# Interface swaps in a minibinder against an FMN-binding regulator

The target is the FMN-binding negative transcriptional regulator from Acetobacteraceae.

Target sequence: MFIPEAYRLDDAATAFDLIEEIRTGTLMTASPDGTGAPDASHLPFMVDRDGADPGTGRCGRLIGHVDRRNPQWQALAARPECRVAFLGPQAHVSPSWYGTRPRAPTWLYVAVHVRGRAVLVTDPAALRAMVERLSAELEPAGSDWDTGQIVGYTERLMPHIVGFSIEIEQVETQLRLGQTNDPDDRRRVLAALSEGGAGAQAIAGLIRRLVPLPPD

Starting binder sequence: GDDENADLEGLTLAEASEVLRRAHVRAINDGDAPEARRILHQMRRYLARRADEDPDDEEGISDAAEVIMEAAAQLFNLEVFGVPMPGADDN

Folding the sequences together gives this model.
Amino acid sequence: MFIPEAYRLDDAATAFDLIEEIRTGTLMTASPDGTGAPDASHLPFMVDRDGADPGTGRCGRLIGHVDRRNPQWQALAARPECRVAFLGPQAHVSPSWYGTRPRAPTWLYVAVHVRGRAVLVTDPAALRAMVERLSAELEPAGSDWDTGQIVGYTERLMPHIVGFSIEIEQVETQLRLGQTNDPDDRRRVLAALSEGGAGAQAIAGLIRRLVPLPPD
Amino acid sequence: GDDENADLEGLTLAEASEVLRRAHVRAINDGDAPEARRILHQMRRYLARRADEDPDDEEGISDAAEVIMEAAAQLFNLEVFGVPMPGADDN
Repeated sequence: MFIPEAYRLDDAATAFDLIEEIRTGTLMTASPDGTGAPDASHLPFMVDRDGADPGTGRCGRLIGHVDRRNPQWQALAARPECRVAFLGPQAHVSPSWYGTRPRAPTWLYVAVHVRGRAVLVTDPAALRAMVERLSAELEPAGSDWDTGQIVGYTERLMPHIVGFSIEIEQVETQLRLGQTNDPDDRRRVLAALSEGGAGAQAIAGLIRRLVPLPPD
Repeated sequence: GDDENADLEGLTLAEASEVLRRAHVRAINDGDAPEARRILHQMRRYLARRADEDPDDEEGISDAAEVIMEAAAQLFNLEVFGVPMPGADDN
């Protein structure tokens, strides 16, 4: 991903937090023979942060699965190199919100790209654990539902999926949240987004958490 | 009615999954997380029953599993960000 330096985030813990919050990533693979356009699937992912450290080259893992009818697992088997893109919420910024002039309209968003190498997971017990874990991670805190209510279905599902673990080689994070503007324009944009629609409010929440303004 | 799935009777598993998918997408696009959750749990209960009744309907079981996973992820995104992520489409 091309990332202007001002938008680059080098914090792996924050990148993994964003991955888990966005949840759905686009898995991109070369064709099995290396000659076609890339293939892509939109999937929920889990993160294993086990030993993730930029200084050691241990970057953790992404975990997912596909329907067995989806040929993309065959592409991973033939060519394990892949990329996953996580695109967060987006909001438009009107130039009318700024105190300074002239200004152009822009878009705000966050994005995380992962590059790595896939290993297929076909062991039925490992696949069950993946499905059960993902189901639990998608439930809100305090939910009275769990996979124990559907054990028969979970067992019947295993032959119809192919799991994979992506050994992460690189994580690239772009925060495009207006953080390069002067403080007054940043406050104006945040105030306007906070009163906007749901997408604008989602971006305002990310601004407050990821690029907080200092108190006046 | 006297059964939460009465309107799904007589449909194939794939057809019933599509009916529920569309209802869930409408709840997601309306921002109605409680209704979207109710439909997601209805999907899960119904598929468990249908898988027991016809375990040989492998294509229908696979279609339903994809619908459930997408629904769960969309509800998760609605609850985290207040918006659905790409893939919410009731066309």

All structures and binding outcomes are computed predictions, untested by experiment.

## 1. A48D and I68N

The A48D/I68N mutant should, by prediction, bind far less tightly than its parent, the starting design. Binder A48 in helix 3 lies against target I150 and Y153, and binder I68 in helix 4 meets the same tyrosine. The mutant has no reliable pose. A polar asparagine may cover the ring less well than isoleucine, but the swaps cannot be judged separately.

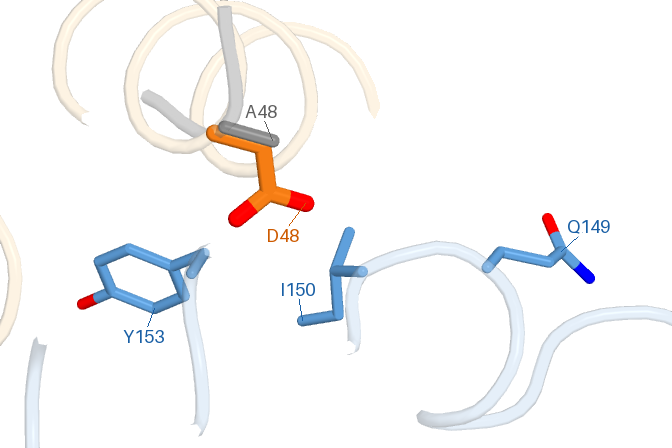
A48D laid onto the parent's pose, with the old side chain gray, the new one orange, and target Q149, I150 and Y153 blue. Each close-up shows one of several predicted models, with close polar atoms joined by dashes; the text follows the consensus of the predictions, so the two can differ.

## 2. A48D and G60A

Once A48D and G60A are in the sequence, predicted affinity is much lower. Aspartate again replaces the alanine beside target I150 and Y153, while binder G60 in helix 4 has no consistent target contact to lose. No dependable complex emerges, and the contacts do not reveal which swap is responsible.

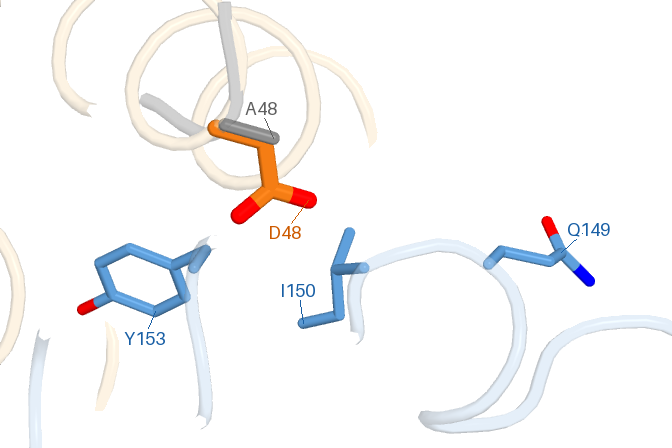
A48D laid onto the parent's pose beside target Q149, I150 and Y153.

## 3. R44K and N77F

There is reason to expect that R44K with N77F makes binding far weaker. Binder R44 forms a salt bridge with target E139 and rests on target W145, and binder N77 hydrogen-bonds to the backbone of target I22. Lysine keeps the charge with less reach, and phenylalanine cannot make the hydrogen bond. With the mutant's placement uncertain, neither difference is established as the cause.

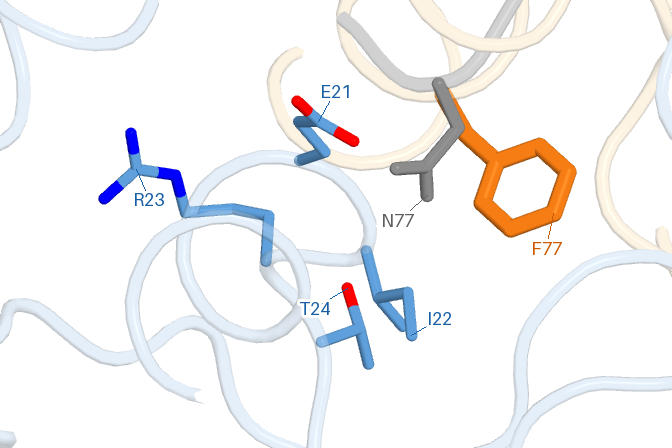
N77F laid onto the parent's pose near target E21, I22, R23 and T24.

## 4. R44M and D63L

If R44M and D63L are introduced, the computed verdict for binding is severe impairment. Uncharged side chains replace the binder's partners in the salt bridges to target E139 and R69, respectively. Giving up both attractions together may be costly, though there is no trustworthy pose to confirm it.

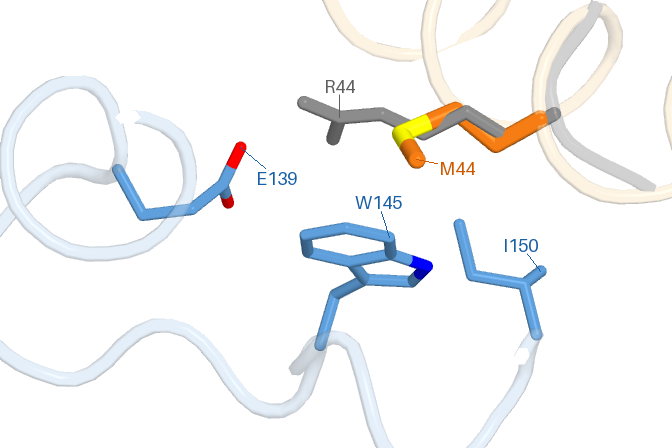
R44M laid onto the parent's pose with target E139, W145 and I150.

## 5. A65L and E66F

Taken together, A65L and E66F appear to strongly disfavor predicted binding. In helix 4, binder A65 touches target L157, and binder E66 sits against the like-charged target D67. Phenylalanine removes that repulsion, yet the mutant finds no settled placement. Added bulk may crowd this part of the helix against the target.

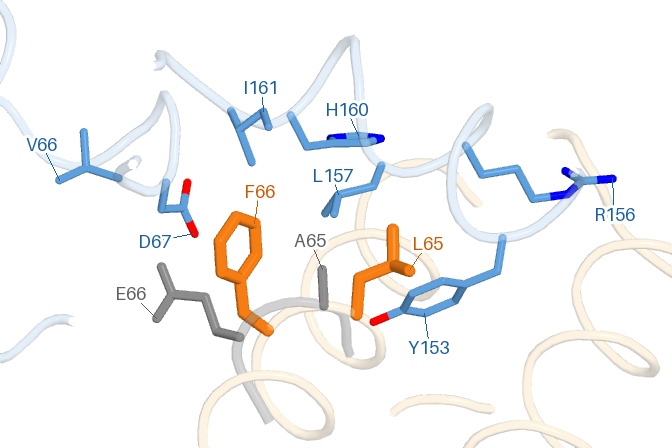
E66F and A65L among target D67, Y153, R156, L157 and H160.

## 6. F76H and V83P

When F76H and V83P enter the parent, predicted binding holds roughly steady, and the parent is retained. Binder F76 contacts target E21, R23 and L138. Histidine keeps the packing against R23 and L138 and adds hydrogen bonds to the target backbone at E20 and E21. In the binder's loop, proline only grazes target A198, where valine rested.

Elsewhere, binder R37 gains a salt bridge to target E139, while binder S62 and M85 lose their contacts with target H160 and G88. The gains and losses may cancel.

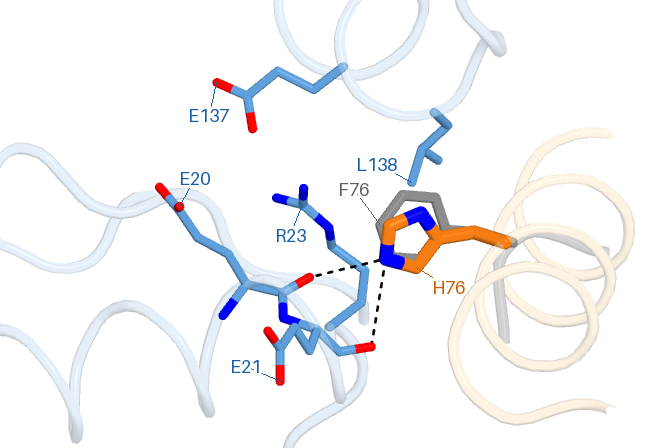
F76H with target E20, E21, R23, E137 and L138.

## 7. A48Q and E66R

The A48Q/E66R mutant is expected to bind much less tightly than the parent. Glutamine lengthens the side chain facing target I150 and Y153, and arginine offers target D67 an opposite charge. Despite that appealing pairing, the bound arrangement is uncertain. Either long side chain may be hard to accommodate.

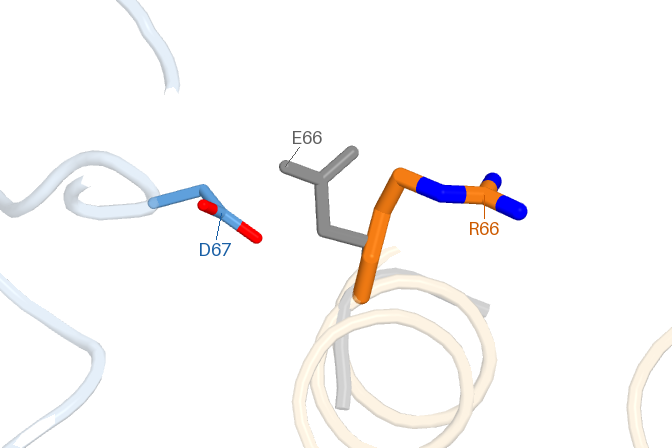
E66R laid onto the parent's pose next to target D67.

## 8. R44L and S62T

With R44L and S62T in the sequence, modelled affinity is far lower. Leucine cannot reproduce the salt bridge to target E139. Threonine keeps the hydroxyl that binder S62 offers target H160, but its branched shape is less suited to a helix. Without a reliable complex, the cause remains open.

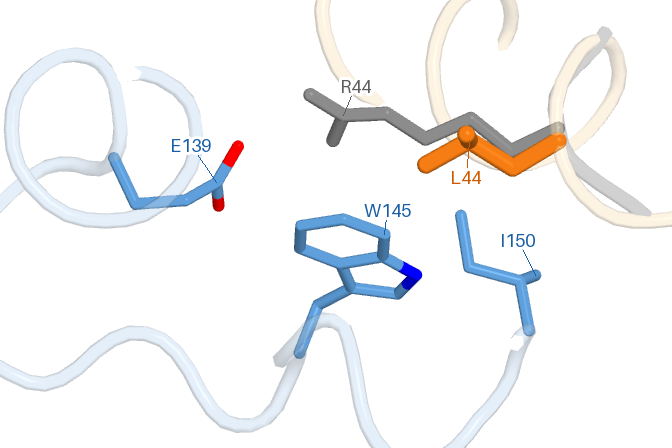
R44L laid onto the parent's pose near target E139, W145 and I150.

## 9. R44S and A51Y

There is reason to expect much weaker binding from R44S with A51Y. Serine lacks arginine's reach toward target E139 and W145, and tyrosine puts a large ring where binder A51 fits against target Y153. Crowding there is plausible, but the mutant cannot be placed well enough to tell.

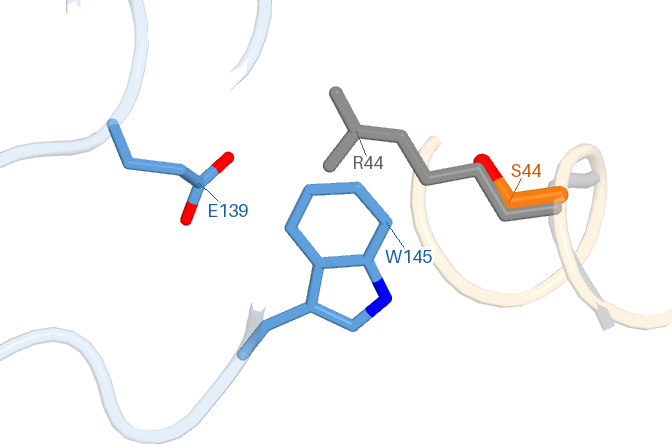
R44S laid onto the parent's pose with target E139 and W145.

## 10. E66Q and F81H

If E66Q and F81H are introduced, the prediction is a large impairment of binding. Glutamine removes the binder's negative charge beside target D67. Binder F81 nestles among target E21, I22, P89 and L206, a mostly nonpolar patch that may suit the smaller, more polar histidine poorly. No convincing pose is available to test that inference.

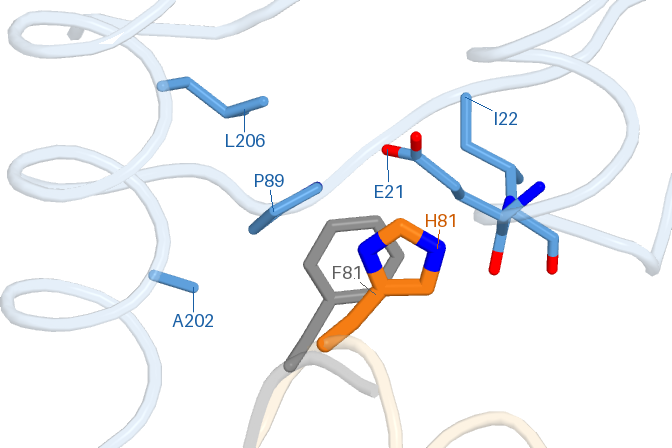
F81H among target E21, I22, P89, A202 and L206.

## 11. A65P and V83M

As a pair, A65P and V83M appear to weigh heavily against modelled binding. The original binder residues contact target L157 and A198, respectively, and the mutant has no well-defined pose. Proline lacks a backbone amide hydrogen and may distort helix 4, although the longer methionine in the loop could also contribute.

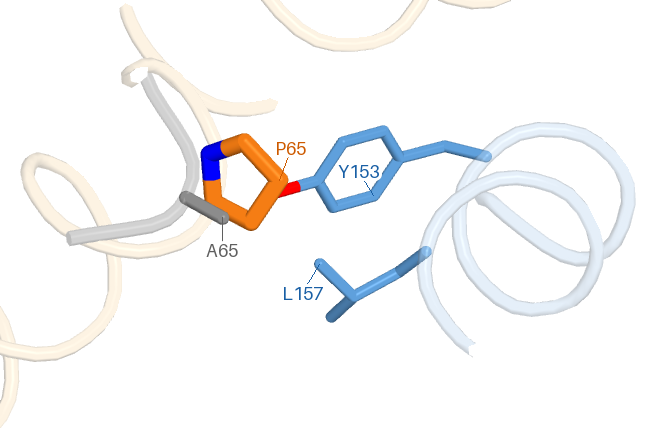
A65P laid onto the parent's pose beside target Y153 and L157.

## 12. R37K and D52N

When R37K and D52N are introduced, predicted binding declines sharply. Binder R37 leans on target P140, and binder D52 forms a salt bridge with target R156. Both swaps look conservative, but the first removes a broad guanidinium group and the second a charge. The mutant's contacts are too uncertain to show which matters.

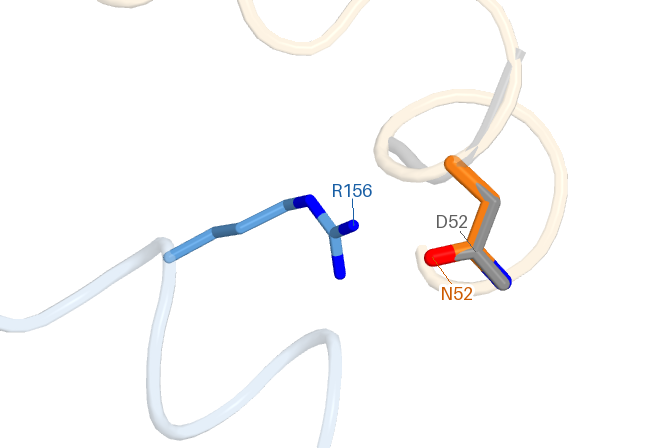
D52N laid onto the parent's pose next to target R156.

## 13. A48D and F76H

The A48D/F76H mutant should, by prediction, bind more tightly, and it becomes the parent. Binder D48 keeps alanine's contacts with target I150 and Y153 and adds a hydrogen bond to the Y153 backbone. Binder H76 again bonds to the target backbone at E20 and E21 while staying against R23 and L138. Binder R37 engages target E139 and the L138 backbone, and binder S62 loses its bond to target H160.

Histidine seems to suit this site because it is both a flat ring and a hydrogen-bonding partner. Each swap has already appeared with other partners without a gain, however, so neither earns sole credit.

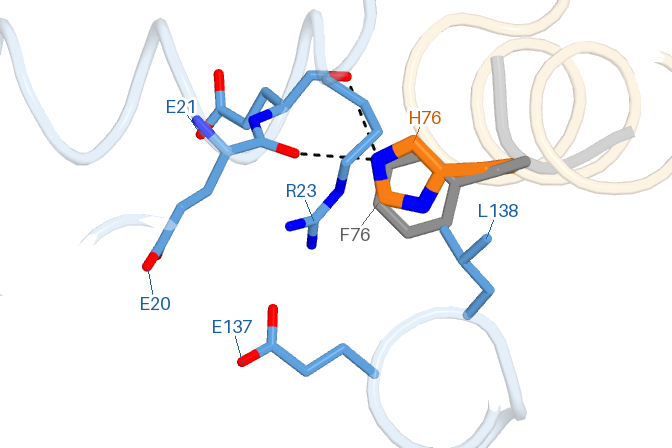
F76H beside target E20, E21, R23, E137 and L138.

## 14. A73Q and V83A

Once A73Q and V83A are present, computed affinity is far below the new parent's. Binder A73 only brushes target T24, and binder V83 rests on target A198. Glutamine may not fit at the first site, or alanine may cover too little at the second. The mutant yields no dependable pose to distinguish these.

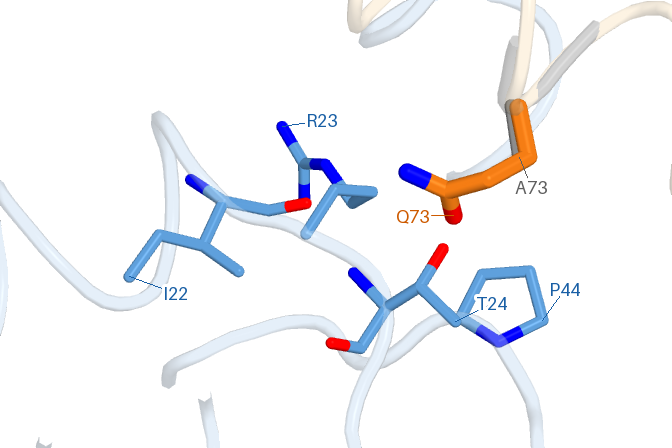
A73Q laid onto the parent's pose near target I22, R23, T24 and P44.

## 15. L13E and R44E

There is reason to expect that L13E with R44E leaves binding about the same, so the parent stays. Binder position 13, in helix 2, makes no lasting target contact before or after. Binder E44 gives up the salt bridge to target E139 but still meets target W145 and now reaches I150. Binder A51 gains contact with target Y153, while binder N77 and M85 lose theirs with target E21 and G88.

The salt bridge from position 44 thus seems dispensable in this parent, which cautions against blaming earlier losses on that position alone.

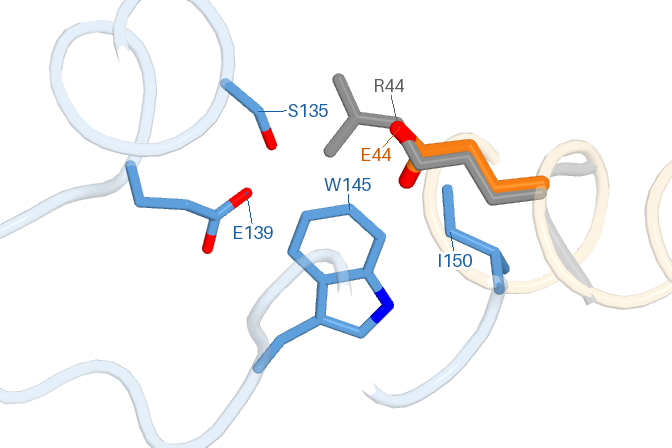
R44E with target S135, E139, W145 and I150.

## 16. A64S and E70A

If A64S and E70A are introduced, the predicted verdict for binding is improvement, and both are carried forward. Neither original helix 4 residue consistently touches the target. Afterward, binder S64 just grazes target Y153, and binder A70 remains out of contact.

Elsewhere, the binder backbone at D54 and P55 gains hydrogen bonds to target R156, which loses its salt bridge with binder D52. Target Y153 gains packing from binder A51 and loses it from A65. A subtle reseating is possible, but the swapped residues' own contacts do not explain the gain.

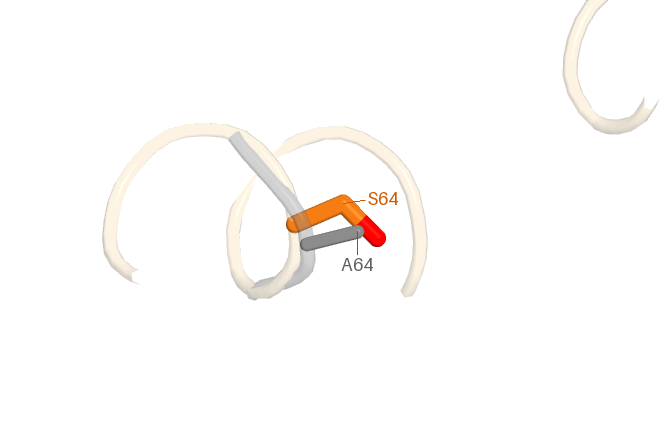
A64S, with no target residue near enough to be drawn.

## 17. D48S and N77F

Taken together, D48S and N77F appear to favor predicted binding, and this mutant becomes the parent. Binder S48 stays against target I150 and Y153 without aspartate's hydrogen bonds to the target backbone. Binder F77 trades asparagine's bonds to the backbone of target E21 and I22 for packing against target I22 and P89. Binder S64 now hydrogen-bonds to target Y153, and binder D52 regains its salt bridge with target R156, while binder R37 and H41 lose some contact around target L138 and E139.

Nonpolar coverage and the new polar contacts may outweigh the lost bonds. N77F fares badly alongside R44K in mutant 3, so any benefit from it depends on context.

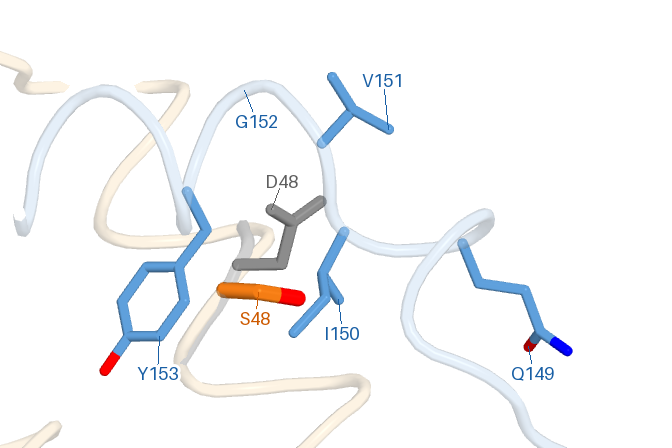
D48S with target Q149, I150, V151, G152 and Y153.

## 18. S48D and A73P

When S48D and A73P enter the parent, modelled binding declines steeply, and neither is kept. Binder D48 touches target I150 but loses Y153, which also loses its packing with binder A51 and its hydrogen bond with binder S64. Binder P73 presses on target P44 and L138, which alanine only brushed, and binder R37 and S62 gain contacts that evidently do not compensate. Because earlier parents tolerate D48, distortion of helix 4 by proline is the likelier cause, though it is not isolated.

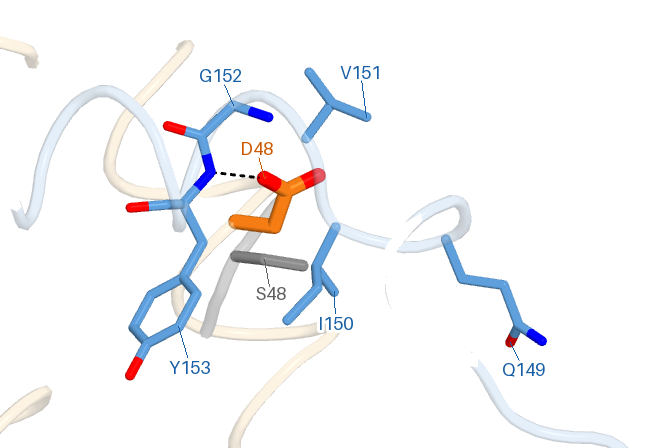
S48D with target Q149, I150, V151, G152 and Y153.

## What the target wants from a binder

The best design is mutant 17, predicted to bind far better than the start, with a confidently modelled interface. Relative to the start, it carries A48S, A64S, E70A, F76H and N77F.

Final binder sequence: GDDENADLEGLTLAEASEVLRRAHVRAINDGDAPEARRILHQMRRYLSRRADEDPDDEEGISDSAEVIMAAAAQLHFLEVFGVPMPGADDN

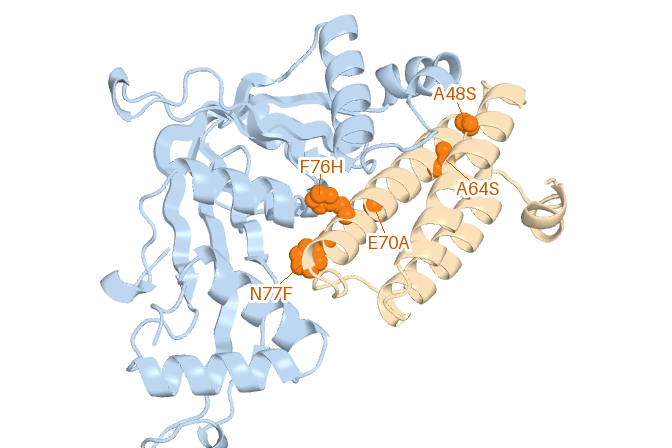
The final complex, with the target pale blue, the binder pale orange, and side chains that differ from the start as orange spheres.

The predictions favor a close fit around target I150, Y153 and L157, supplied by small binder residues at 48, 51 and 65, a hydroxyl at 64 and nonpolar I68. Further along helix 4, they favor hydrophobic coverage: binder M69 meets target P44 and L134, and binder F77 and F81 share target I22 and P89. At binder position 76, the favored designs carry a ring that both packs and hydrogen-bonds to the target backbone.

Complementary charges accompany this packing, pairing binder D52 with target R156, binder D63 with target R69, and binder R37 and R44 with target E139. Individual salt bridges from 44 and 52 can be lost without a net predicted penalty, and no mutant that removes the like charge at binder E66 improves on its parent.

The predictions disfavor mutants with proline in helix 4, much larger side chains at binder positions 48, 51, 65 or 73, or polar replacements at 68 or 81. Every swap is tested with a partner, so these preferences are inferences from combinations, and the same swap can fare differently in another sequence.